The chemical problem at this site is to cover a long, oily surface without ignoring the polar groups scattered across it. The target, an ANK_REP_REGION domain-containing protein from Bruchini, presents helices rich in aromatic and aliphatic side chains, with occasional basic residues among them. The binder is a 66-residue minibinder with two helices.

Target sequence: MATFTPHTEKGRKELKETYFSAVNQGNLHLVTECLRRGQDPNSILDDSAALHIAAEKGDIGLGYILTADERTNVDIRMPSNRRTPLMLATQNERREFVQFLIKRGADSNCSAHNGYTALHIAVKIKCFGIVYDLVNSGANVRLFLTSFFQVFLTKIFS

Starting binder: QSKKEKIFNLLDMEQKILDTKMKKILREAKKIKDKKERKKFLKKGMKELESLADKFTKKLQAVLDQ

The predicted pose of the binder on its target:
Amino acid sequence: MATFTPHTEKGRKELKETYFSAVNQGNLHLVTECLRRGQDPNSILDDSAALHIAAEKGDIGLGYILTADERTNVDIRMPSNRRTPLMLATQNERREFVQFLIKRGADSNCSAHNGYTALHIAVKIKCFGIVYDLVNSGANVRLFLTSFFQVFLTKIFS
Amino acid sequence: QSKKEKIFNLLDMEQKILDTKMKKILREAKKIKDKKERKKFLKKGMKELESLADKFTKKLQAVLDQ
């Protein structure tokens, strides 16, 4: 009976609030329960999905719980800047979480709104280990070198 | 210099070279007043940048394969 999926807007809102509170606290049992009750793992609150929060913190346990749910978009983008969990893990030097996301099939070639990929971030912060991990996982070096060409092309045709 | 550091340094250098060349092409394009000639110049410059990016990519791949 405690597994009832809410069918009202108020009930869904309360489930979502409980879910994000549990995510921020690292309460893995409660996160699992919220997902079982039908909470969408790809929901956004304050510009972030739960997987963004896990990536930023390097919370492997939360990452495992979230990506075990087949609904979870491993490459989910923040609305404001189109950053993926891989980019956040890279920015915060969460190397183990970077490796985890790669193993879960994260696309290292996603680009944010400024054309930056996770590899750009790793090079900018001089994190040699993450640079190596990304390149060995198939990060597209040509894309890395040419990603800002899109901005250049926009200037040509504008 | 470790393999990881070598890869980083190569990526960093290659990106900087391409950025510098792109900025130079854009500065020269601003001096061309004829719209048709400016577009032709920019397209030639873009082709040169892509060719250089291909060369740089092959160089990095060679390092990775060591």
């Amino acid at each position: 009976m405690a597994t009832f999926t809410p069918h009202t807007e108020k009930g869904r809102k309360e489930l979502k609030e409980t879910y994000f509170s549990a995510v921020n606290q690292g309460n893995l049992h409660l996160v699992t329960e919220c997902l079982r009750r039908g909470q969408d793992p790809n929901s956004i609150l304050d510009d972030s999905a739960a997987l963004h929060i896990a990536a930023e913190k390097g919370d492997i346990g939360l990452g495992y719980i979230l990506t075990a749910d087949e609904r979870t978009n491993v490459d989910i983008r923040m609305p404001s800047n189109r950053r993926t969990p891989l980019m956040l893990a890279t920015q915060n030097e969460r190397r183990e979480f970077v490796q985890f996301l790669i193993k879960r099939g994260a696309d290292s070639n996603c680009s944010a709104h400024n054309g930056y990929t996770a590899l750009h971030i790793a090079v900018k912060i001089k994190c040699f280990g993450i640079v190596y991990d990304l390149v060995n996982s198939g990060a597209n070096v040509r894309l890395f070198l040419t990603s800002f060409f899109q901005v250049f092309l926009t200037k040509i045709f504008s | 210099q470790s393999k990881k550091e070598k890869i980083f340094n190569l990526l960093d250098m290659e990106q900087k070279i391409l950025d510098t060349k792109m900025k130079k092409i854009l500065r020269e394009a601003k001096k061309i007043k004829d719209k048709k000639e400016r577009k032709k110049f920019l397209k030639k410059g873009m082709k040169e940048l892509e060719s250089l990016a291909d060369k740089f990519t092959k160089k990095l791949q060679a390092v990775l394969d060591q």

All structures and changes in binding described here are computed, not measured. Each step applies swaps to the reference, the best design so far. Swaps are always in the binder, and residues numbered above 66 belong to the target.

Step 1 makes D12->E and D19->K in the first helix, where the aspartates only graze V123 and F148, respectively. With the starting design as the baseline, the pair greatly raises predicted affinity and becomes the reference. K19 lies against F148, L18 joins it there, and E12 comes just within reach of K126. Lysine's long hydrocarbon stem probably suits an aromatic face better than a short carboxylate does, though either swap could be responsible.

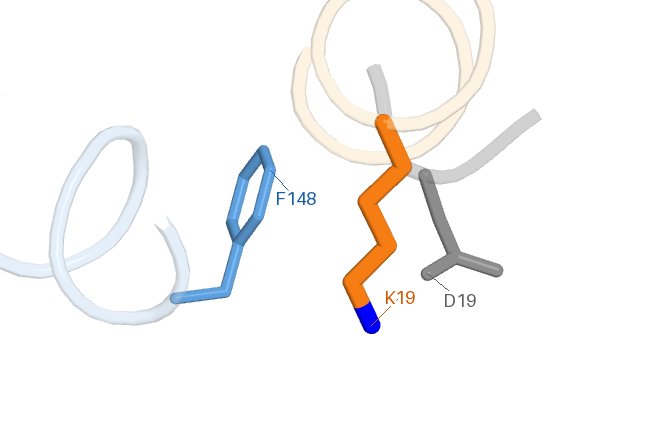
D19->K beside F148, with the old side chain in gray, the new one in orange and the target in blue. Here and below, any dashes link polar atoms that lie close in one sampled model; the text counts only contacts that most of the models share.

Step 2 tries K4->P and M46->A. K4 touches Y132 but sits near the like charge of R95, while M46, in the second helix, contacts F149 and L153. If both are applied, binding is predicted to go up, and they are carried forward. P4 rests against F128 and Y132, while A46 makes no lasting contact. Proline is tolerated near the start of a helix, and removing the repulsion plausibly outweighs the lost methionine contacts.

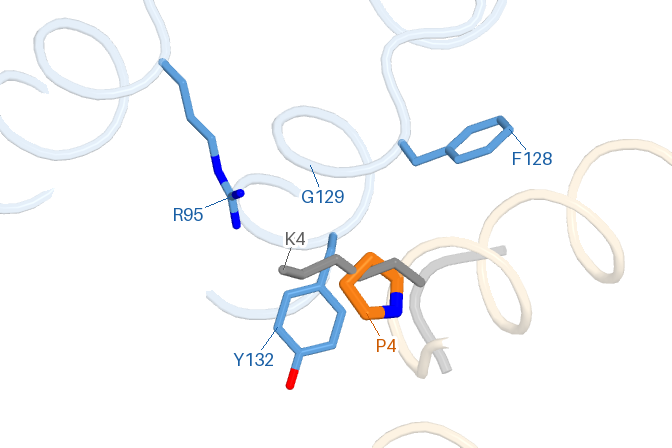
K4->P with target residues R95, F128 and Y132.

Step 3 introduces L42->F and A53->F, where L42 touches I156 and A53 brushes L145 and T146. With these in place, modelled binding is far weaker than for the reference, which stays. F53 reaches V141, R142 and L145, but F42 loses its hold on the target and the D54 salt bridge to R142 breaks. A ring at 53 may crowd the region around that arginine.

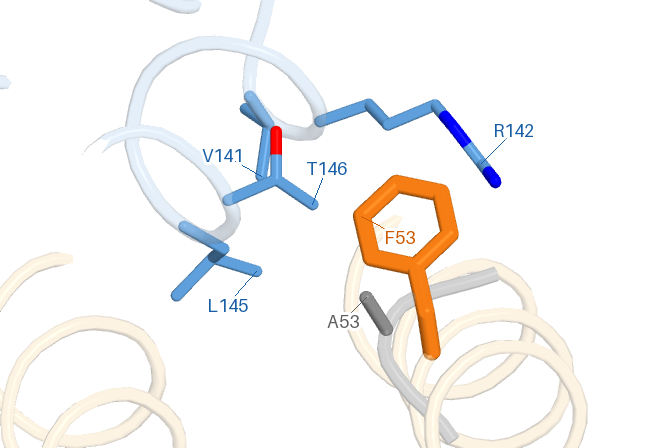
A53->F among V141, R142, L145 and T146.

Step 4 combines E5->D and E12->K. E5 lies on F128, and E12 is at the fringe of K126. The variant is expected to be less able to bind, so it is dropped. D5 still meets F128, K12 only skims V123, and I7 leaves Y132. Placing a positive charge near K126 is a likely cost, although the shorter acid may contribute.

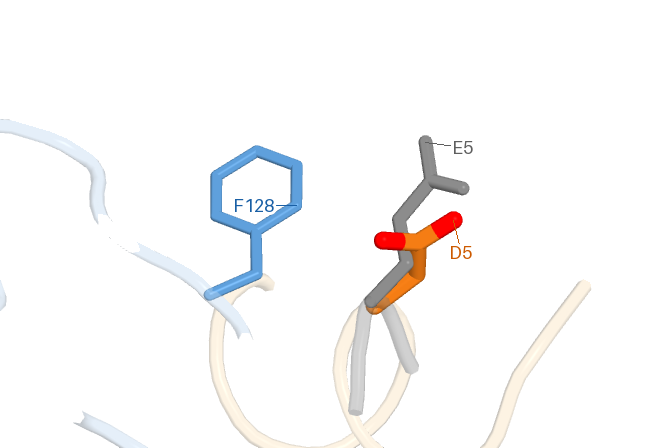
E5->D next to F128.

Step 5 pairs D54->E with L64->Q. D54 lies against R142 and forms a salt bridge with it, while L64 covers Y132 and V135. This variant should bind less tightly than the reference and is set aside. E54 keeps the bridge but loses the close packing. Q64 gives up Y132 and hydrogen-bonds to N136 and the V135 backbone. The new bonds apparently do not repay the lost packing.

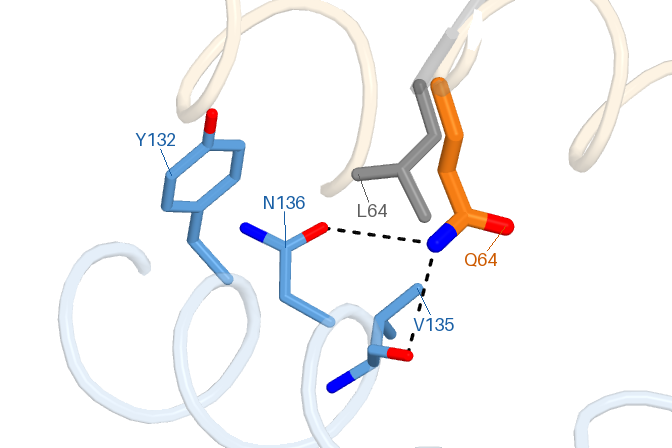
L64->Q with Y132, V135 and N136.

Step 6 evaluates E5->T, F8->W and L26->W. E5 touches F128, F8 sits among V123, K126 and F128, and L26 meets F152. The result is a much looser predicted binder, and the reference stands. All those contacts persist, and W8 adds a hydrogen bond to the V123 backbone, though I7 slips off Y132. Tryptophan may be too bulky, but the contacts do not explain so large a loss.

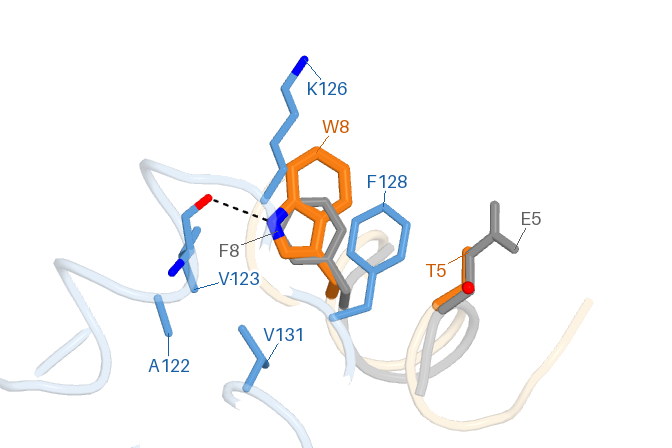
F8->W and E5->T near V123, K126 and F128.

Step 7 makes F8->H, L49->I and E50->D. F8 contacts V123, K126 and F128, and both L49 and E50 lie on F149. Together the swaps keep predicted affinity at about baseline and are not adopted. H8 retains the old partners, adds V131 and hydrogen-bonds to the V123 backbone. I49 stays on F149, while D50 trades that contact for a hydrogen bond from its backbone to R142. Position 8 seems able to take a polar side chain, unless gains and losses are cancelling.

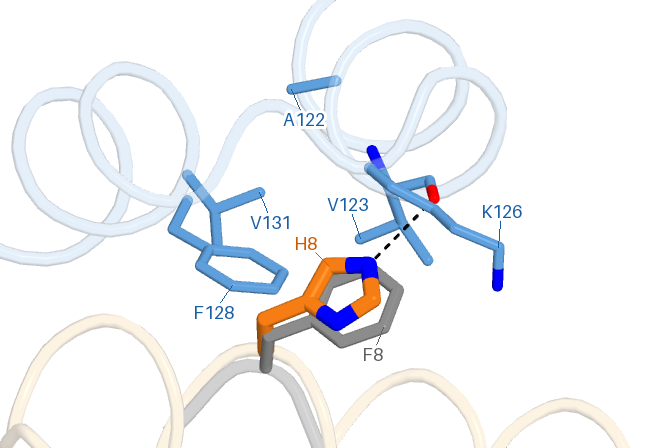
F8->H beside V123, K126, F128 and V131.

Step 8 tries M22->F and L49->Y. M22 spans F148, F149 and F152, and L49 touches F149. If these go in, computed binding goes down, so neither is kept. F22 meets the same rings, and Y49 contacts T146 and F149 while hydrogen-bonding to the L145 backbone. The contacts show no obvious fault, but rigid rings may fit this aromatic cluster less well than flexible chains.

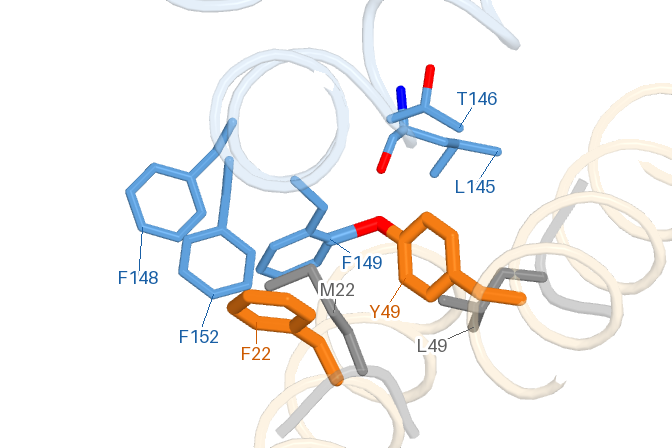
M22->F and L49->Y against L145, T146, F148, F149 and F152.

Step 9 introduces P4->M and L18->Y, where P4 rests on F128 and Y132, and L18 on L145. With both in place, predicted binding is weaker, and the reference is unchanged. M4 keeps proline's partners and Y18 adds T146, but L42 leaves I156 and L64 leaves Y132. These distant losses suggest that the larger side chains shift how the binder sits.

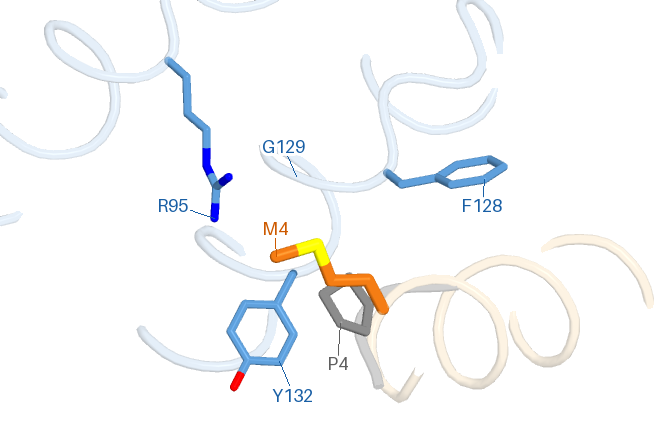
P4->M with R95, F128 and Y132.

Step 10 combines L11->F and Q15->I. L11 nestles against L119, F144 and L145, and Q15 touches F144. The variant is predicted to be far less able to bind and is discarded. F11 extends to V131, V135 and V141, and I15 adds F148, while M22 loses F148 and L42 loses I156. Extra bulk in the middle of the first helix may pry the binder away elsewhere.

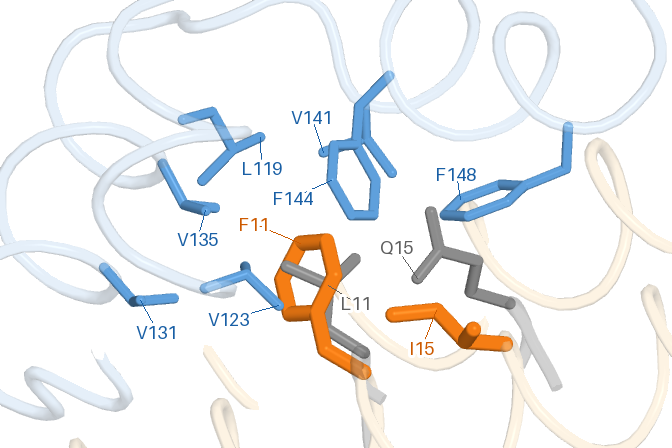
L11->F and Q15->I among L119, V131, V135, V141, F144 and F148.

Step 11 makes F8->N, M22->Q and L64->H. F8 contacts V123, K126 and F128; M22 contacts F148, F149 and F152; and L64 contacts Y132 and V135. The variant is expected to bind more tightly and becomes the reference. N8 fits against V123, F128 and V131, and E12 now forms a salt bridge with K126. Q22 holds F148 and F152, while H64 keeps V135 and hydrogen-bonds to N136. The smaller residue at 8 may leave room for the bridge, which also appears with histidine there, but no swap can be credited alone.

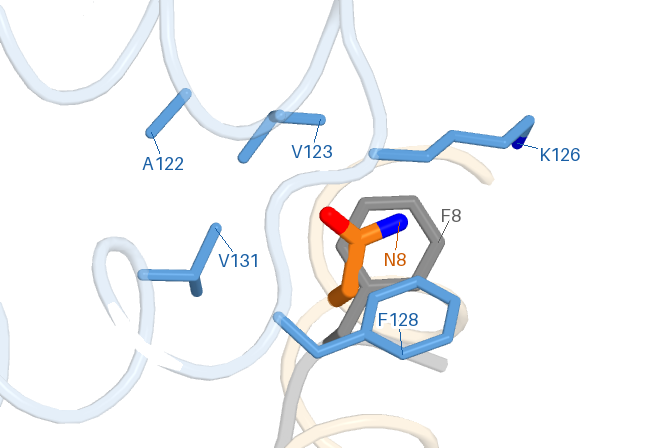
F8->N beside V123, K126, F128 and V131.

Step 12 evaluates E5->D, N8->K and A53->V. E5 touches F128, N8 meets V123, F128 and V131, and A53 grazes L145 and T146. The result is a far looser binder by prediction and is not kept. The complex cannot be placed reliably, so its contacts are unknown and any explanation is tentative. K8 could be repelled by K126, and branched V53 could be cramped.

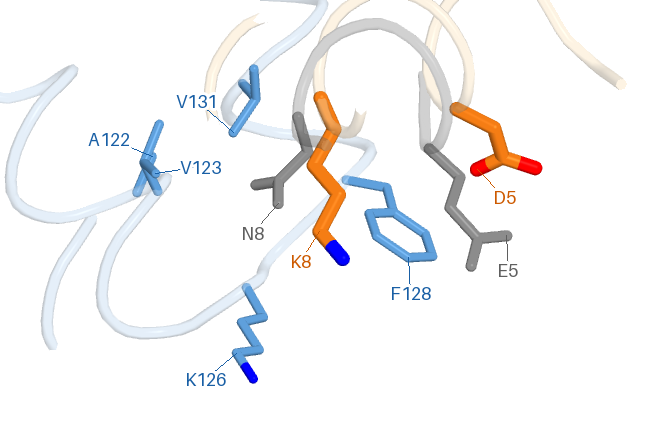
N8->K and E5->D in an uncertain model, near V123, K126 and F128.

Step 13 pairs A53->I with K58->A. A53 lightly meets L145 and T146, and K58 has no regular partner on the target. Against the reference, the pair sharply lowers predicted affinity and is dropped. I53 presses on R142, L145, T146 and F149, and A58 stays clear. The reference's salt bridge from E50 to R142 disappears, as does the T57 contact with V141. Isoleucine probably wedges the second helix away, though losing lysine could also affect the helix itself.

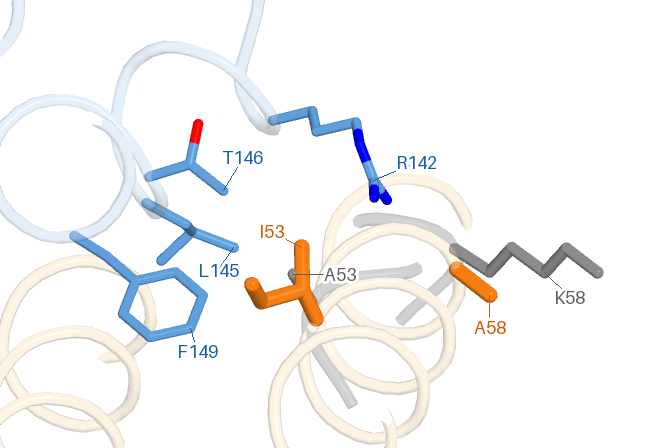
A53->I, made with K58->A, among R142, L145, T146 and F149.

Step 14 tries E50->L, A53->I and L60->I. E50 holds R142 through a salt bridge and a backbone hydrogen bond and lies on F149. A53 skims L145 and T146, and L60 touches V141. If these are applied, binding is expected to fall steeply, so the reference stays. L50 abandons its partners for L153, I53 contacts L145, T146 and F149, and I60 keeps V141. L18 and Q22 slide from F148 to F149, suggesting a displaced binder on top of the lost charge pairing.

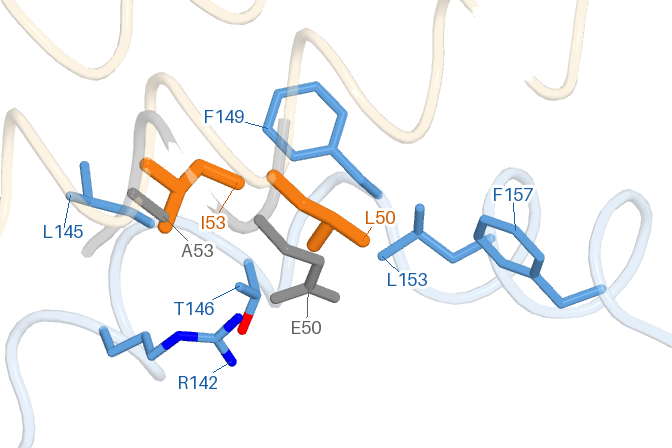
A53->I and E50->L near R142, L145, T146, F149 and L153.

Step 15 makes only A53->I and L60->I, again replacing the alanine near L145 and T146 and the leucine on V141. With these in place, modelled binding is weaker than for the reference, and they are not retained. I53 meets R142, T146 and F149, and I60 stays on V141, while E50 loses F149 and L18 loses F148. Crowding at 53 is again the likely cause. The loss is milder than in step 14, which differs only by E50->L, so glutamate appears valuable in this background.

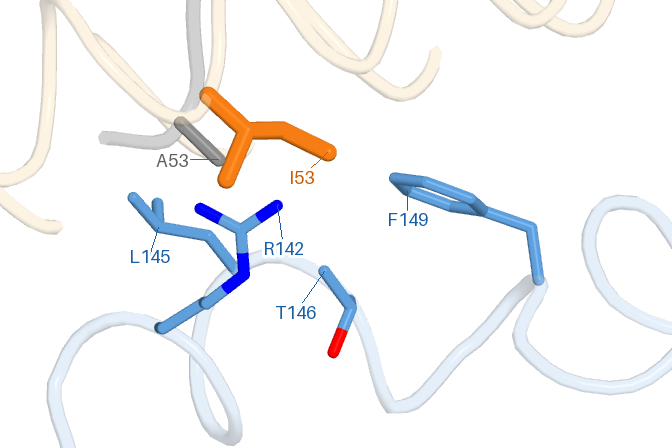
A53->I with R142, L145, T146 and F149.

Step 16 combines Q1->S, I7->L and L49->G. Q1 sits in a loop with no lasting target contact, I7 touches Y132, and L49 lies on F149 and F152. The variant is predicted to be much less able to bind and is set aside. S1 stays free and L7 keeps Y132, but G49 contacts nothing, and the bridge from E50 to R142 is lost. Glycine is the likeliest cause, since it removes a hydrophobic contact and tends to destabilize helices.

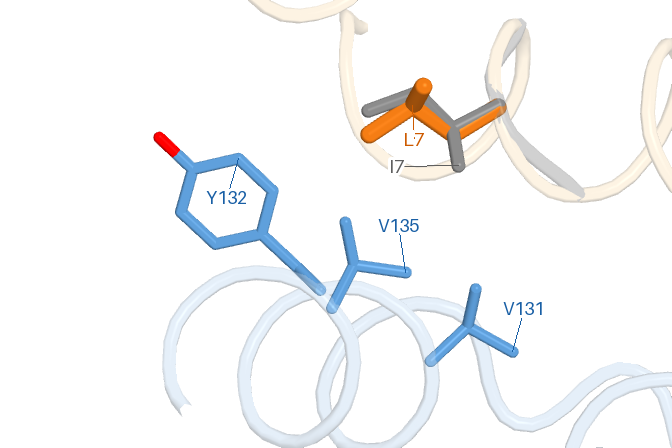
I7->L near V131, Y132 and V135.

The best design overall comes from step 11 and carries K4->P, F8->N, D12->E, D19->K, M22->Q, M46->A and L64->H. Its interface is modelled with confidence, and its predicted binding is far stronger than that of the starting design.

Final binder: QSKPEKINNLLEMEQKILKTKQKKILREAKKIKDKKERKKFLKKGAKELESLADKFTKKLQAVHDQ

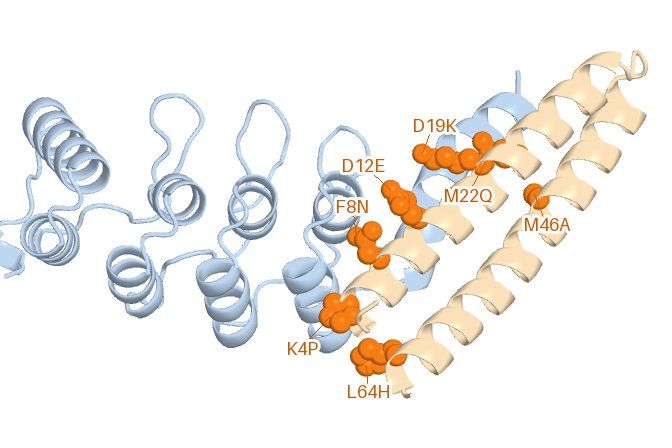
The whole final complex, with the target in pale blue, the binder in pale orange and side chains that differ from the start as orange spheres.

The predictions favor a hydrophobic core of moderate-sized side chains, although every step changes several positions, so individual preferences remain inferences. Binder leucines carry much of it: L11 against L119, V123, V141 and F144, L18 against L145 and F148, L26 and L42 against F152, L49 against F149 and F152, and L60 against V141. P4 and I7 cover Y132, and the long stems of K19 and Q22 lie on F148.

Around that core, the predictions favor an acid at 12 for K126, glutamate at 50 and aspartate at 54 for R142, a compact neutral polar residue at 8, and histidine at 64 for V135 and N136. Position 53 does best as alanine, since every variant enlarging it is predicted to bind worse. The changes to avoid are positive charges near R95 or K126, glycine at 49, and large aromatic rings added to the core, even when they bring new contacts.